# Mutating a minibinder against a cyanobacterial nucleotidyltransferase

The target is a nucleotidyltransferase from Cyanobacteriota.

Target sequence: MSSRTWKLRVRDILIAIESIRQRTSGLTYEAFSKNETLVDSILYKYVVIGEAARQIPEEIQKLAPDVPWRLMNDIRNVIAHEYFQVRLDIVWQGIHEELPLLVEPLQHLLESEAED

Starting binder sequence: RSELLEEMEEEFQEFLRESEEELRRLAAETGDPDSPEVRRVRTVRRSFARFFIALLEYLLDNQ

Predicted starting complex, target first:
């Protein structure tokens, strides 16, 4: 019944971030931006990350105050609503600057003794 | 002017209020507004705020 726990949602975020890193490793921005299938895959992963963050209960979110939970869903909303207008250089910045900042606090959250 | 941009502005203001509250709480708990914990929270939240604004400003500039 309750097969979807907050730990599963946190793992979904971490998996998506790692997939983005692996798929963009060694690429230039030019190579990324010209590969429409890759761009679509990355934009989808941003949406996955934001939706997973939205599903995590507020009491759990408070255990990781360095994670900007509200904005993760807001970023999803912008990308989903403005999919064909989003600047890919800004998306690219997020891959390399913002998303990696989430990894350590999310891993620490999974290692907490907070109930599943 | 769009409904999305108005909603996102409201969300951003709420995020700013939440961030100030969290930073104040952590400063009180650690006894130091420049503790490593407070600095980490400030850094991550500021980085995401700038990223979010950049997403919105580009869309506004193309209207």
């Amino acid at each position: 019944m309750s097969s979807r726990t907050w730990k599963l949602r946190v793992r979904d975020i971490l998996i998506a971030i790692e997939s983005i890193r692996q798929r963009t490793s060694g690429l230039t921005y030019e190579a990324f931006s010209k590969n429409e299938t890759l761009v679509d895959s990355i934009l989808y992963k941003y949406v996955v990350i934001g939706e997973a963050a939205r599903q995590i209960p507020e009491e759990i979110q408070k255990l990781a105050p360095d994670v900007p939970w509200r904005l993760m869903n807001d970023i999803r909303n912008v990308i989903a609503h403005e999919y064909f207008q989003v600047r890919l250089d800004i998306v690219w910045q997020g891959i390399h600057e913002e998303l990696p900042l989430l990894v350590e606090p999310l891993q620490h959250l999974l290692e907490s003794e907070a109930e599943d | 002017r769009s409904e999305l941009l108005e909603e996102m502005e409201e969300e951003f203001q709420e995020f700013l209020r939440e961030s100030e509250e969290e930073l104040r709480r952590l400063a009180a708990e650690t006894g130091d507004p420049d503790s490593p914990e407070v600095r980490r929270v400030r850094t991550v939240r500021r980085s995401f705020a700038r990223f979010f604004i950049a997403l919105l400003e580009y869309l506004l500039d193309n209207q």

All structures and binding effects described here are computed, and none has been measured.

## Variant 1: F15G

The F15G mutation is predicted to compromise affinity for the target. In the template (the best design so far, here the starting one), F15 on binder helix 1 rests against the target's P68 and L71. Glycine gives up both contacts and only grazes target R70, while several other helix 1 contacts rearrange. The likely cost is an uncovered hydrophobic patch, and glycine may also loosen the helix. The template keeps F15.

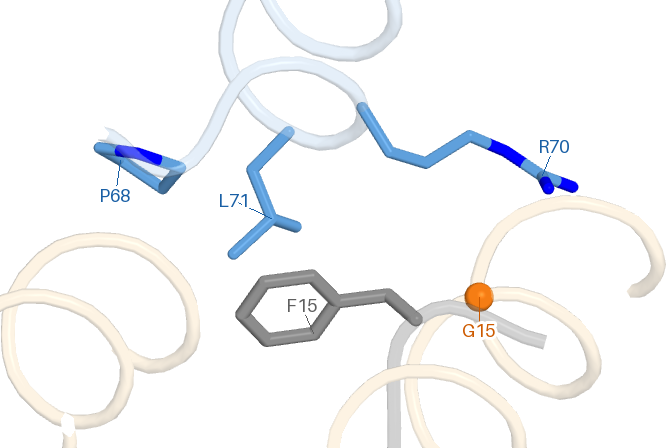
F15G beside target P68, R70 and L71, with the old side chain in gray, the new residue in orange and the target's residues in blue. Dashes in these pictures mark polar contacts in a single prediction; a bond that most other predictions lack is treated as absent in the text.

## Variant 2: E11Q

E11Q underperforms the template by a wide margin in the prediction. Binder E11, on helix 1, has mixed surroundings: it forms a salt bridge with target R70 but also lies against the like-charged target D74. With glutamine, the binder cannot be placed reliably on the target. A neutral amide should relieve the repulsion, but it cannot form a salt bridge with either neighbor, which may explain the loss.

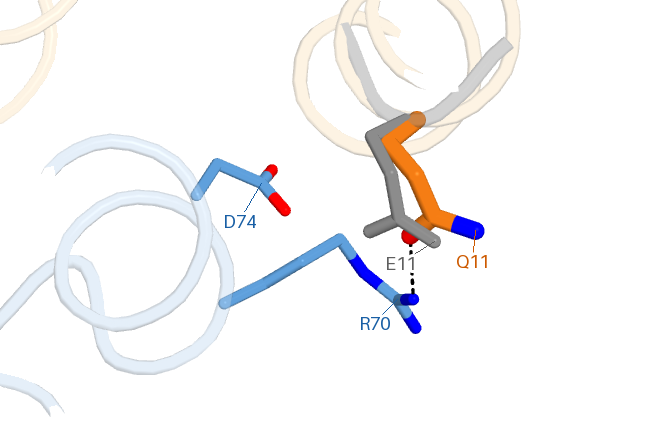
The E11Q site with target R70 and D74.

## Variant 3: E14K

For predicted binding, E14K is very harmful. Binder E14 sits one turn further along helix 1 and leans on target R70. The lysine variant has no dependable bound model, so its contacts are unknown. One plausible reading is that reversing the charge next to that arginine turns an attraction into a repulsion.

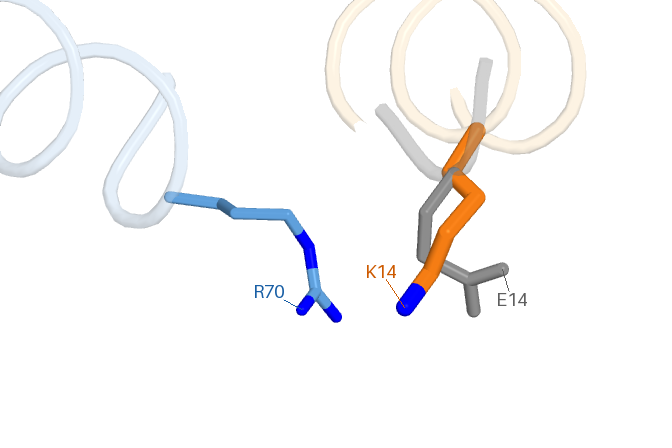
E14K shown next to target R70.

## Variant 4: F51Y

The F51Y mutation sharply reduces modelled affinity. F51, on binder helix 2, nestles among target Y46, I75, I90, G94 and E98. Tyrosine adds only a hydroxyl, yet the binding mode becomes uncertain. The site probably lacks either the room for that group or a hydrogen bond partner to make up for removing it from water.

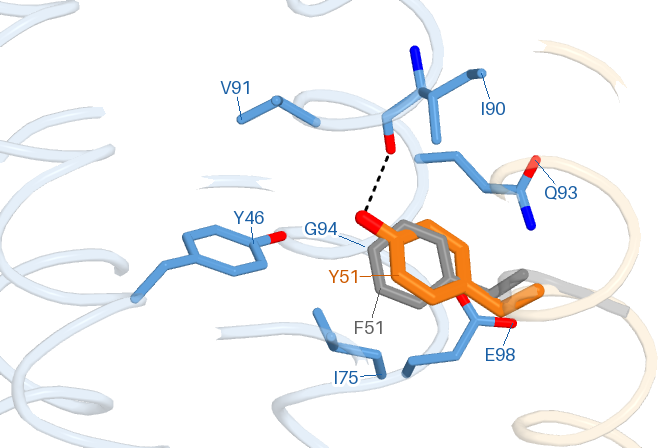
F51Y among target Y46, I75, I90, G94 and E98.

## Variant 5: F48W

Against the template, F48W is predicted to fall short. Binder F48, on helix 2, contacts target P68, I75, E98 and L102. Tryptophan keeps these, reaches target L71, M72 and L99 as well, and donates a hydrogen bond to the backbone of target E98. Elsewhere, binder E11 settles against target R70 and binder R40 leaves target D66.

The richer contacts do not explain the poorer result. Fitting the larger ring may introduce strain, so touching more of the target is no guarantee of improvement.

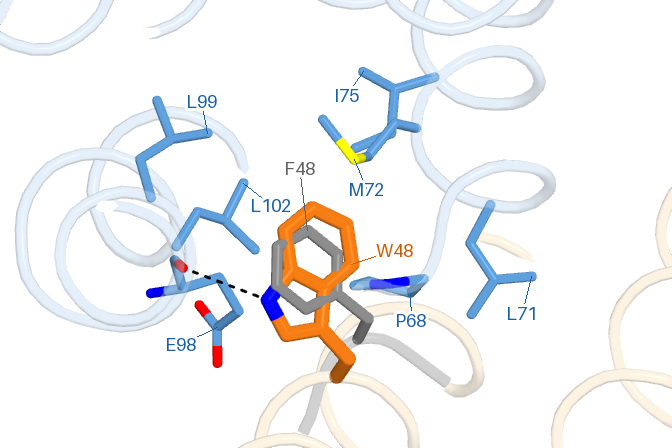
F48W surrounded by target P68, L71, M72, I75, E98, L99 and L102.

## Variant 6: F52Y

F52Y is strongly detrimental to computed binding. Binder F52, on helix 2, lies across target L71, D74 and I75, and the tyrosine version yields no trustworthy complex. Although an aspartate could in principle accept a hydrogen bond, the ring may instead point its new hydroxyl toward the nonpolar side chains.

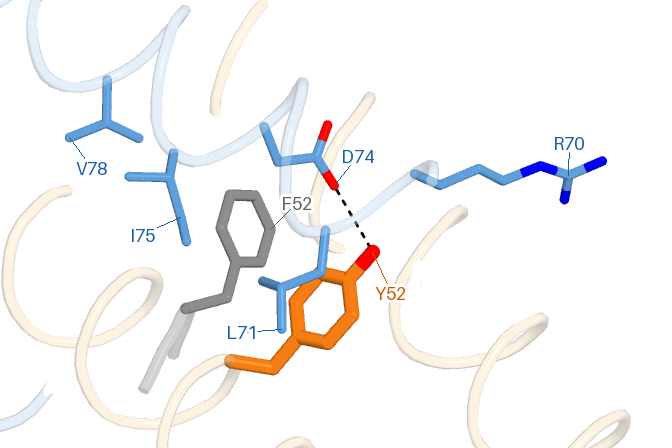
F52Y facing target R70, L71, D74, I75 and V78.

## Variant 7: F48N

The F48N mutation is expected to weaken affinity severely. A small polar amide replaces the binder ring that spans target P68, I75, E98 and L102, and no clear docking arrangement emerges. Together with F48W, this suggests a site that needs hydrophobic bulk of about phenylalanine's size, where an oversized aromatic costs less than a short polar side chain.

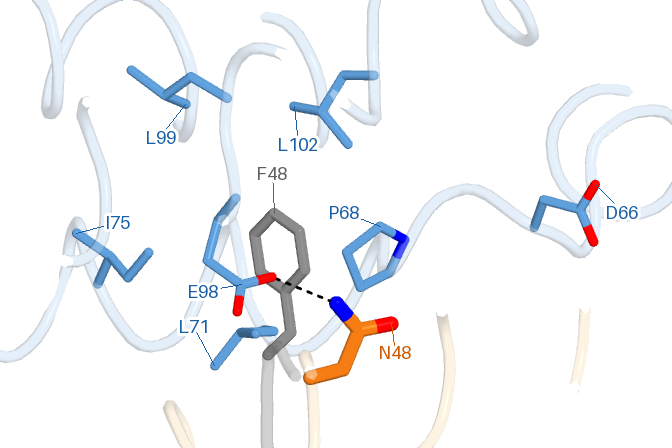
F48N near target P68, L71, I75, E98 and L102.

## Variant 8: L55I

L55I trails the template badly in the prediction. On binder helix 2, L55 touches target I75 and I90, whereas the isoleucine variant has no reliable placement. The two side chains are similar in volume and hydrophobicity, so shape is the likely issue: isoleucine branches closer to the backbone, which changes its reach and suits a helix less well. The starting design is still the template.

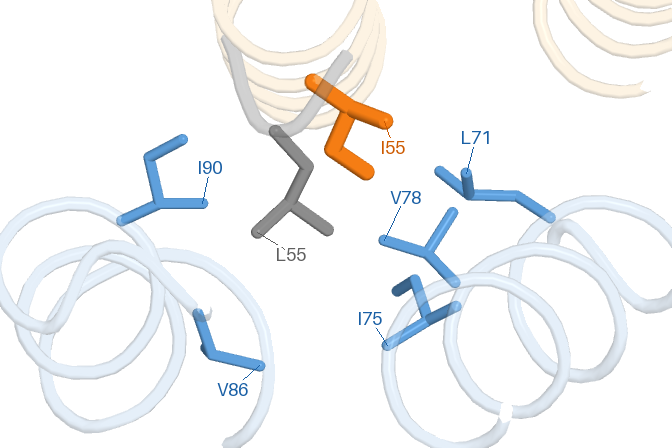
L55I with target L71, I75, V78, V86 and I90.

## Variant 9: E11R

For binding to the target, E11R is predicted to be beneficial. The binder's glutamate pairs with target R70 at the price of sitting beside target D74. Arginine gives up that pairing, stays against D74 and forms a salt bridge with it. The gain comes even though binder E14 and E22 lose touch with target R70 and P65, respectively.

Compare this with E11Q, which also removes the negative charge. The position seems to need a charged partner, and arginine finds one in the very residue that repels glutamate. E11R joins the template.

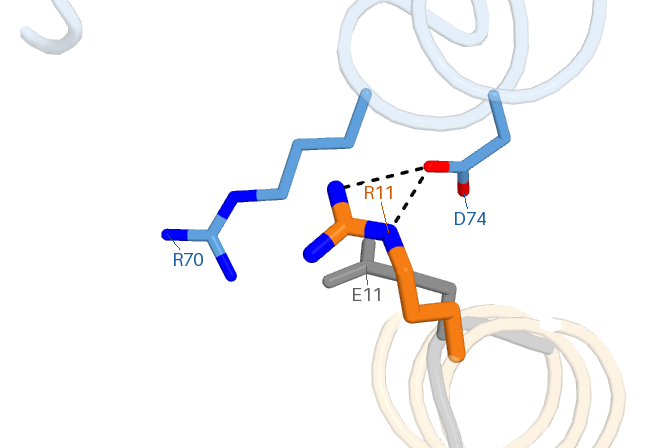
E11R alongside target R70 and D74.

## Variant 10: L4H

On the E11R template, the L4H mutation greatly lowers predicted affinity. L4, near the start of binder helix 1, lies against target H81 and E82, while histidine keeps only the H81 contact. In this background the swap loses packing and adds no hydrogen bond, though that modest change hardly accounts for so large a drop. The template keeps L4 at this step.

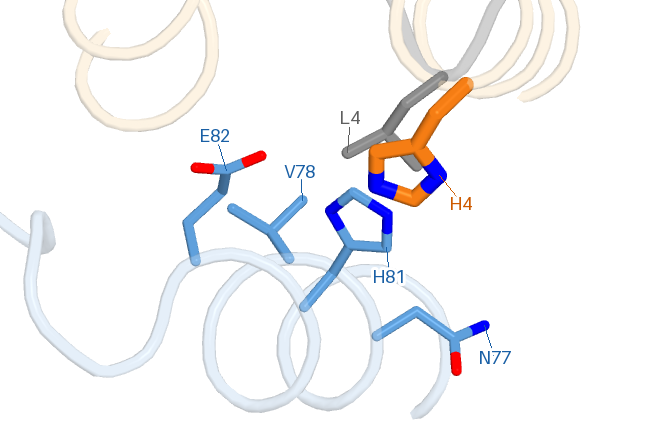
L4H near target N77, V78, H81 and E82.

## Variant 11: F52L

F52L comes out far below the template in the modelling. Binder F52 now covers target L71, D74, I75 and V78, and with leucine there is no convincing bound arrangement. Leucine is hydrophobic too, but it probably cannot cover this stretch of target helix as a broad, flat ring does. With F52Y also faring poorly, an unsubstituted phenyl ring appears to be the best fit.

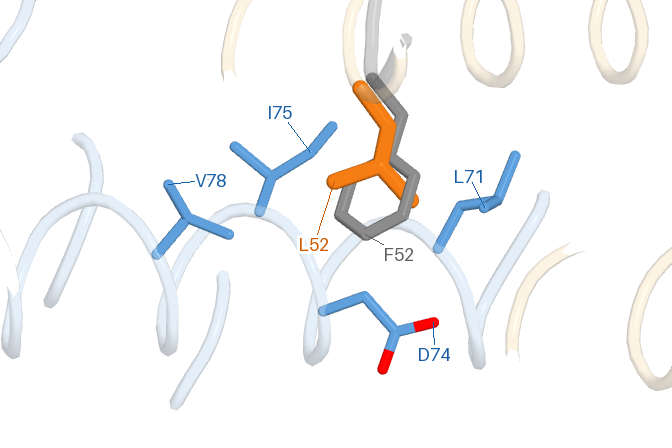
F52L opposite target L71, D74, I75 and V78.

## Variant 12: A54V

A54V does serious harm to predicted binding. The methyl group of A54, on binder helix 2, meets target I90. Valine leaves the binder's position unresolved, so there are no new contacts to inspect. Branching right next to the backbone may crowd I90 or destabilize the binder helix, as suspected for L55I.

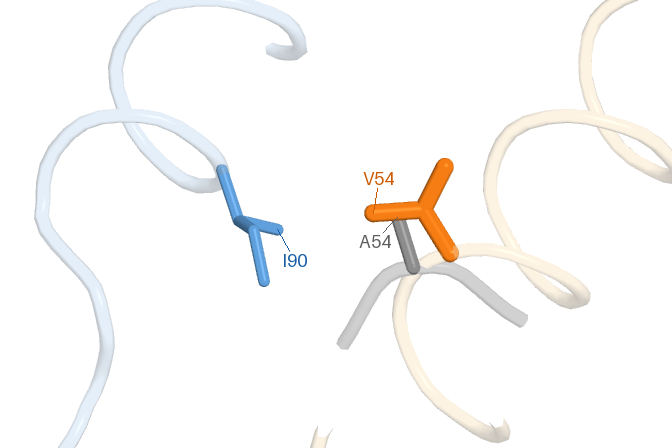
A54V beside target I90.

## Variant 13: F51L

The F51L mutation is computed to cut affinity drastically. It removes the binder ring that fits among target Y46, I75, I90, G94 and E98, and the resulting complex is uncertain. Glycine in a helix leaves a hollow that an aromatic ring can cover, and leucine may fill the one at G94 poorly. As at binder position 52, neither leucine nor tyrosine stands in for phenylalanine.

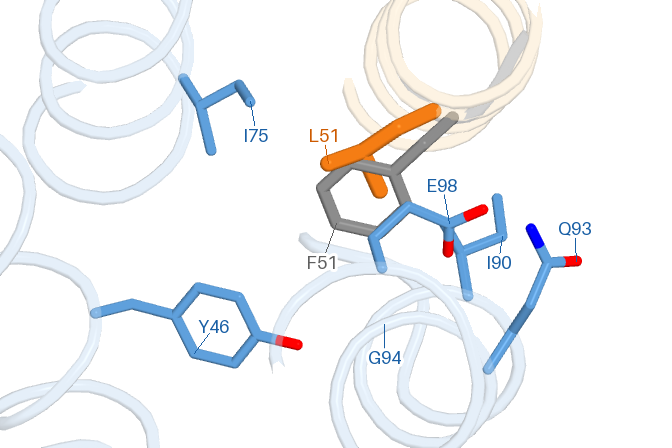
F51L laid onto the earlier design's pose, with target Y46, I75, I90, Q93, G94 and E98.

## Variant 14: A54R

A54R is predicted to outperform the template. Arginine retains alanine's contact with target I90, then extends to form a salt bridge with target D89 and a hydrogen bond with target Q93. There are costs: it approaches the positive target R87, and binder L4, L26 and F51 lose contact with target E82, P65 and Y46, respectively.

The new polar interactions apparently outweigh these. The result also suggests that valine's problem is shape more than size, since arginine is larger but slim near the backbone. The template becomes E11R+A54R.

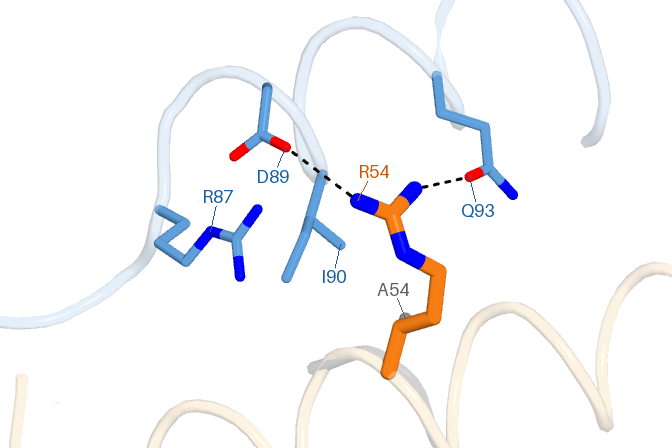
A54R with target R87, D89, I90 and Q93.

## Variant 15: N62Q

For modelled binding, N62Q is essentially inconsequential. Binder N62, at the end of helix 2, only brushes target Q85, and the longer glutamine does the same. Binder E22 and L26 regain contact with target P65, with no clear benefit. Exchanging similar amides at the rim seems to matter little, and the template is unchanged.

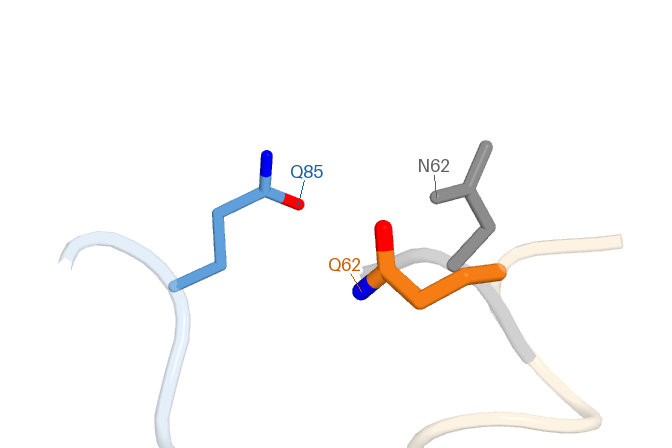
N62Q next to target Q85.

## Variant 16: L4H

On the E11R+A54R template, the L4H mutation boosts predicted affinity. Here binder L4 touches only target H81. Histidine keeps that contact, adds a hydrogen bond to H81 and also reaches target V78, while binder L5 picks up target E82. On helix 2, binder L55 loses target I75, and binder Y58 loses both its packing against target Q85 and its hydrogen bond to that residue's backbone.

This is the same mutation that fares so badly in variant 10, and the two templates differ only by A54R. That change may shift the binder's seating, so that leucine has less to lose and histidine can reach a hydrogen bonding geometry. L4H is carried forward.

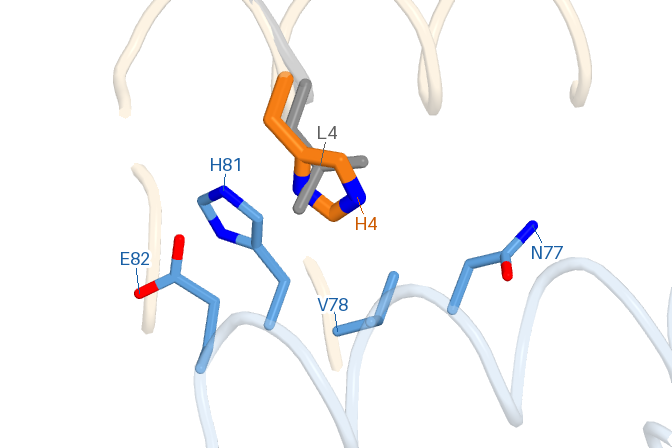
L4H with target N77, V78, H81 and E82 around it.

## Variant 17: N62Q

N62Q roughly matches the L4H+E11R+A54R template in the prediction. Binder N62 has no persistent target contact here, and glutamine merely skims target Q85. Binder H4 loses its contact with target V78 and its hydrogen bond to target H81 without a clear penalty, so those interactions may not fully explain the L4H gain. The template keeps N62.

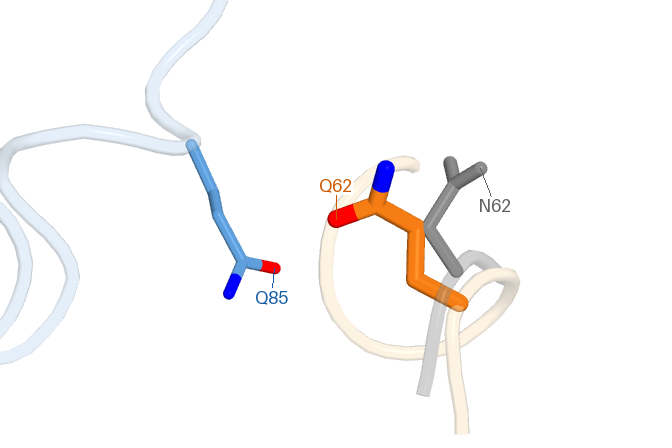
The N62Q site and target Q85.

## The final design and what this target favors

The best design is L4H+E11R+A54R. It is predicted to bind far better than the starting design, and its interface is modelled with confidence.

Final binder sequence: RSEHLEEMEERFQEFLRESEEELRRLAAETGDPDSPEVRRVRTVRRSFARFFIRLLEYLLDNQ

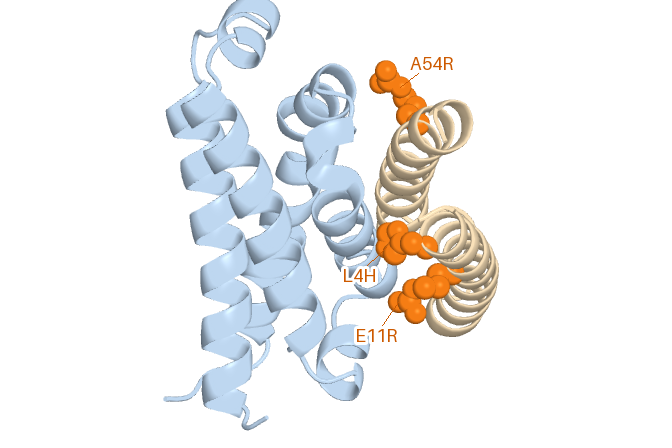
The whole final complex, with the target in pale blue, the binder in pale orange and the side chains changed by L4H+E11R+A54R as orange spheres.

The predictions favor a core of binder phenylalanines: F15 on target P68 and L71, F48 among P68, I75 and L102, F51 over I75, I90 and G94, and F52 along L71, I75 and V78. Binder L55 extends this surface over target V78 and I90. Every substitution tried at these positions lowers predicted binding, so the modelling argues against added hydroxyls, smaller or larger side chains and altered branching there.

Around the core, the predictions favor long, charged side chains that reach a complementary partner: binder R11 to target D74, and binder R54 to target D89, with a hydrogen bond to Q93. They disfavor a neutral amide at binder position 11, valine at 54, and lysine in place of E14 near target R70.

At the edges, binder position 62 accepts either amide, while histidine at position 4 is favored only with R54 present. An edge mutation that looks poor in one background can therefore be worth trying again after the template changes.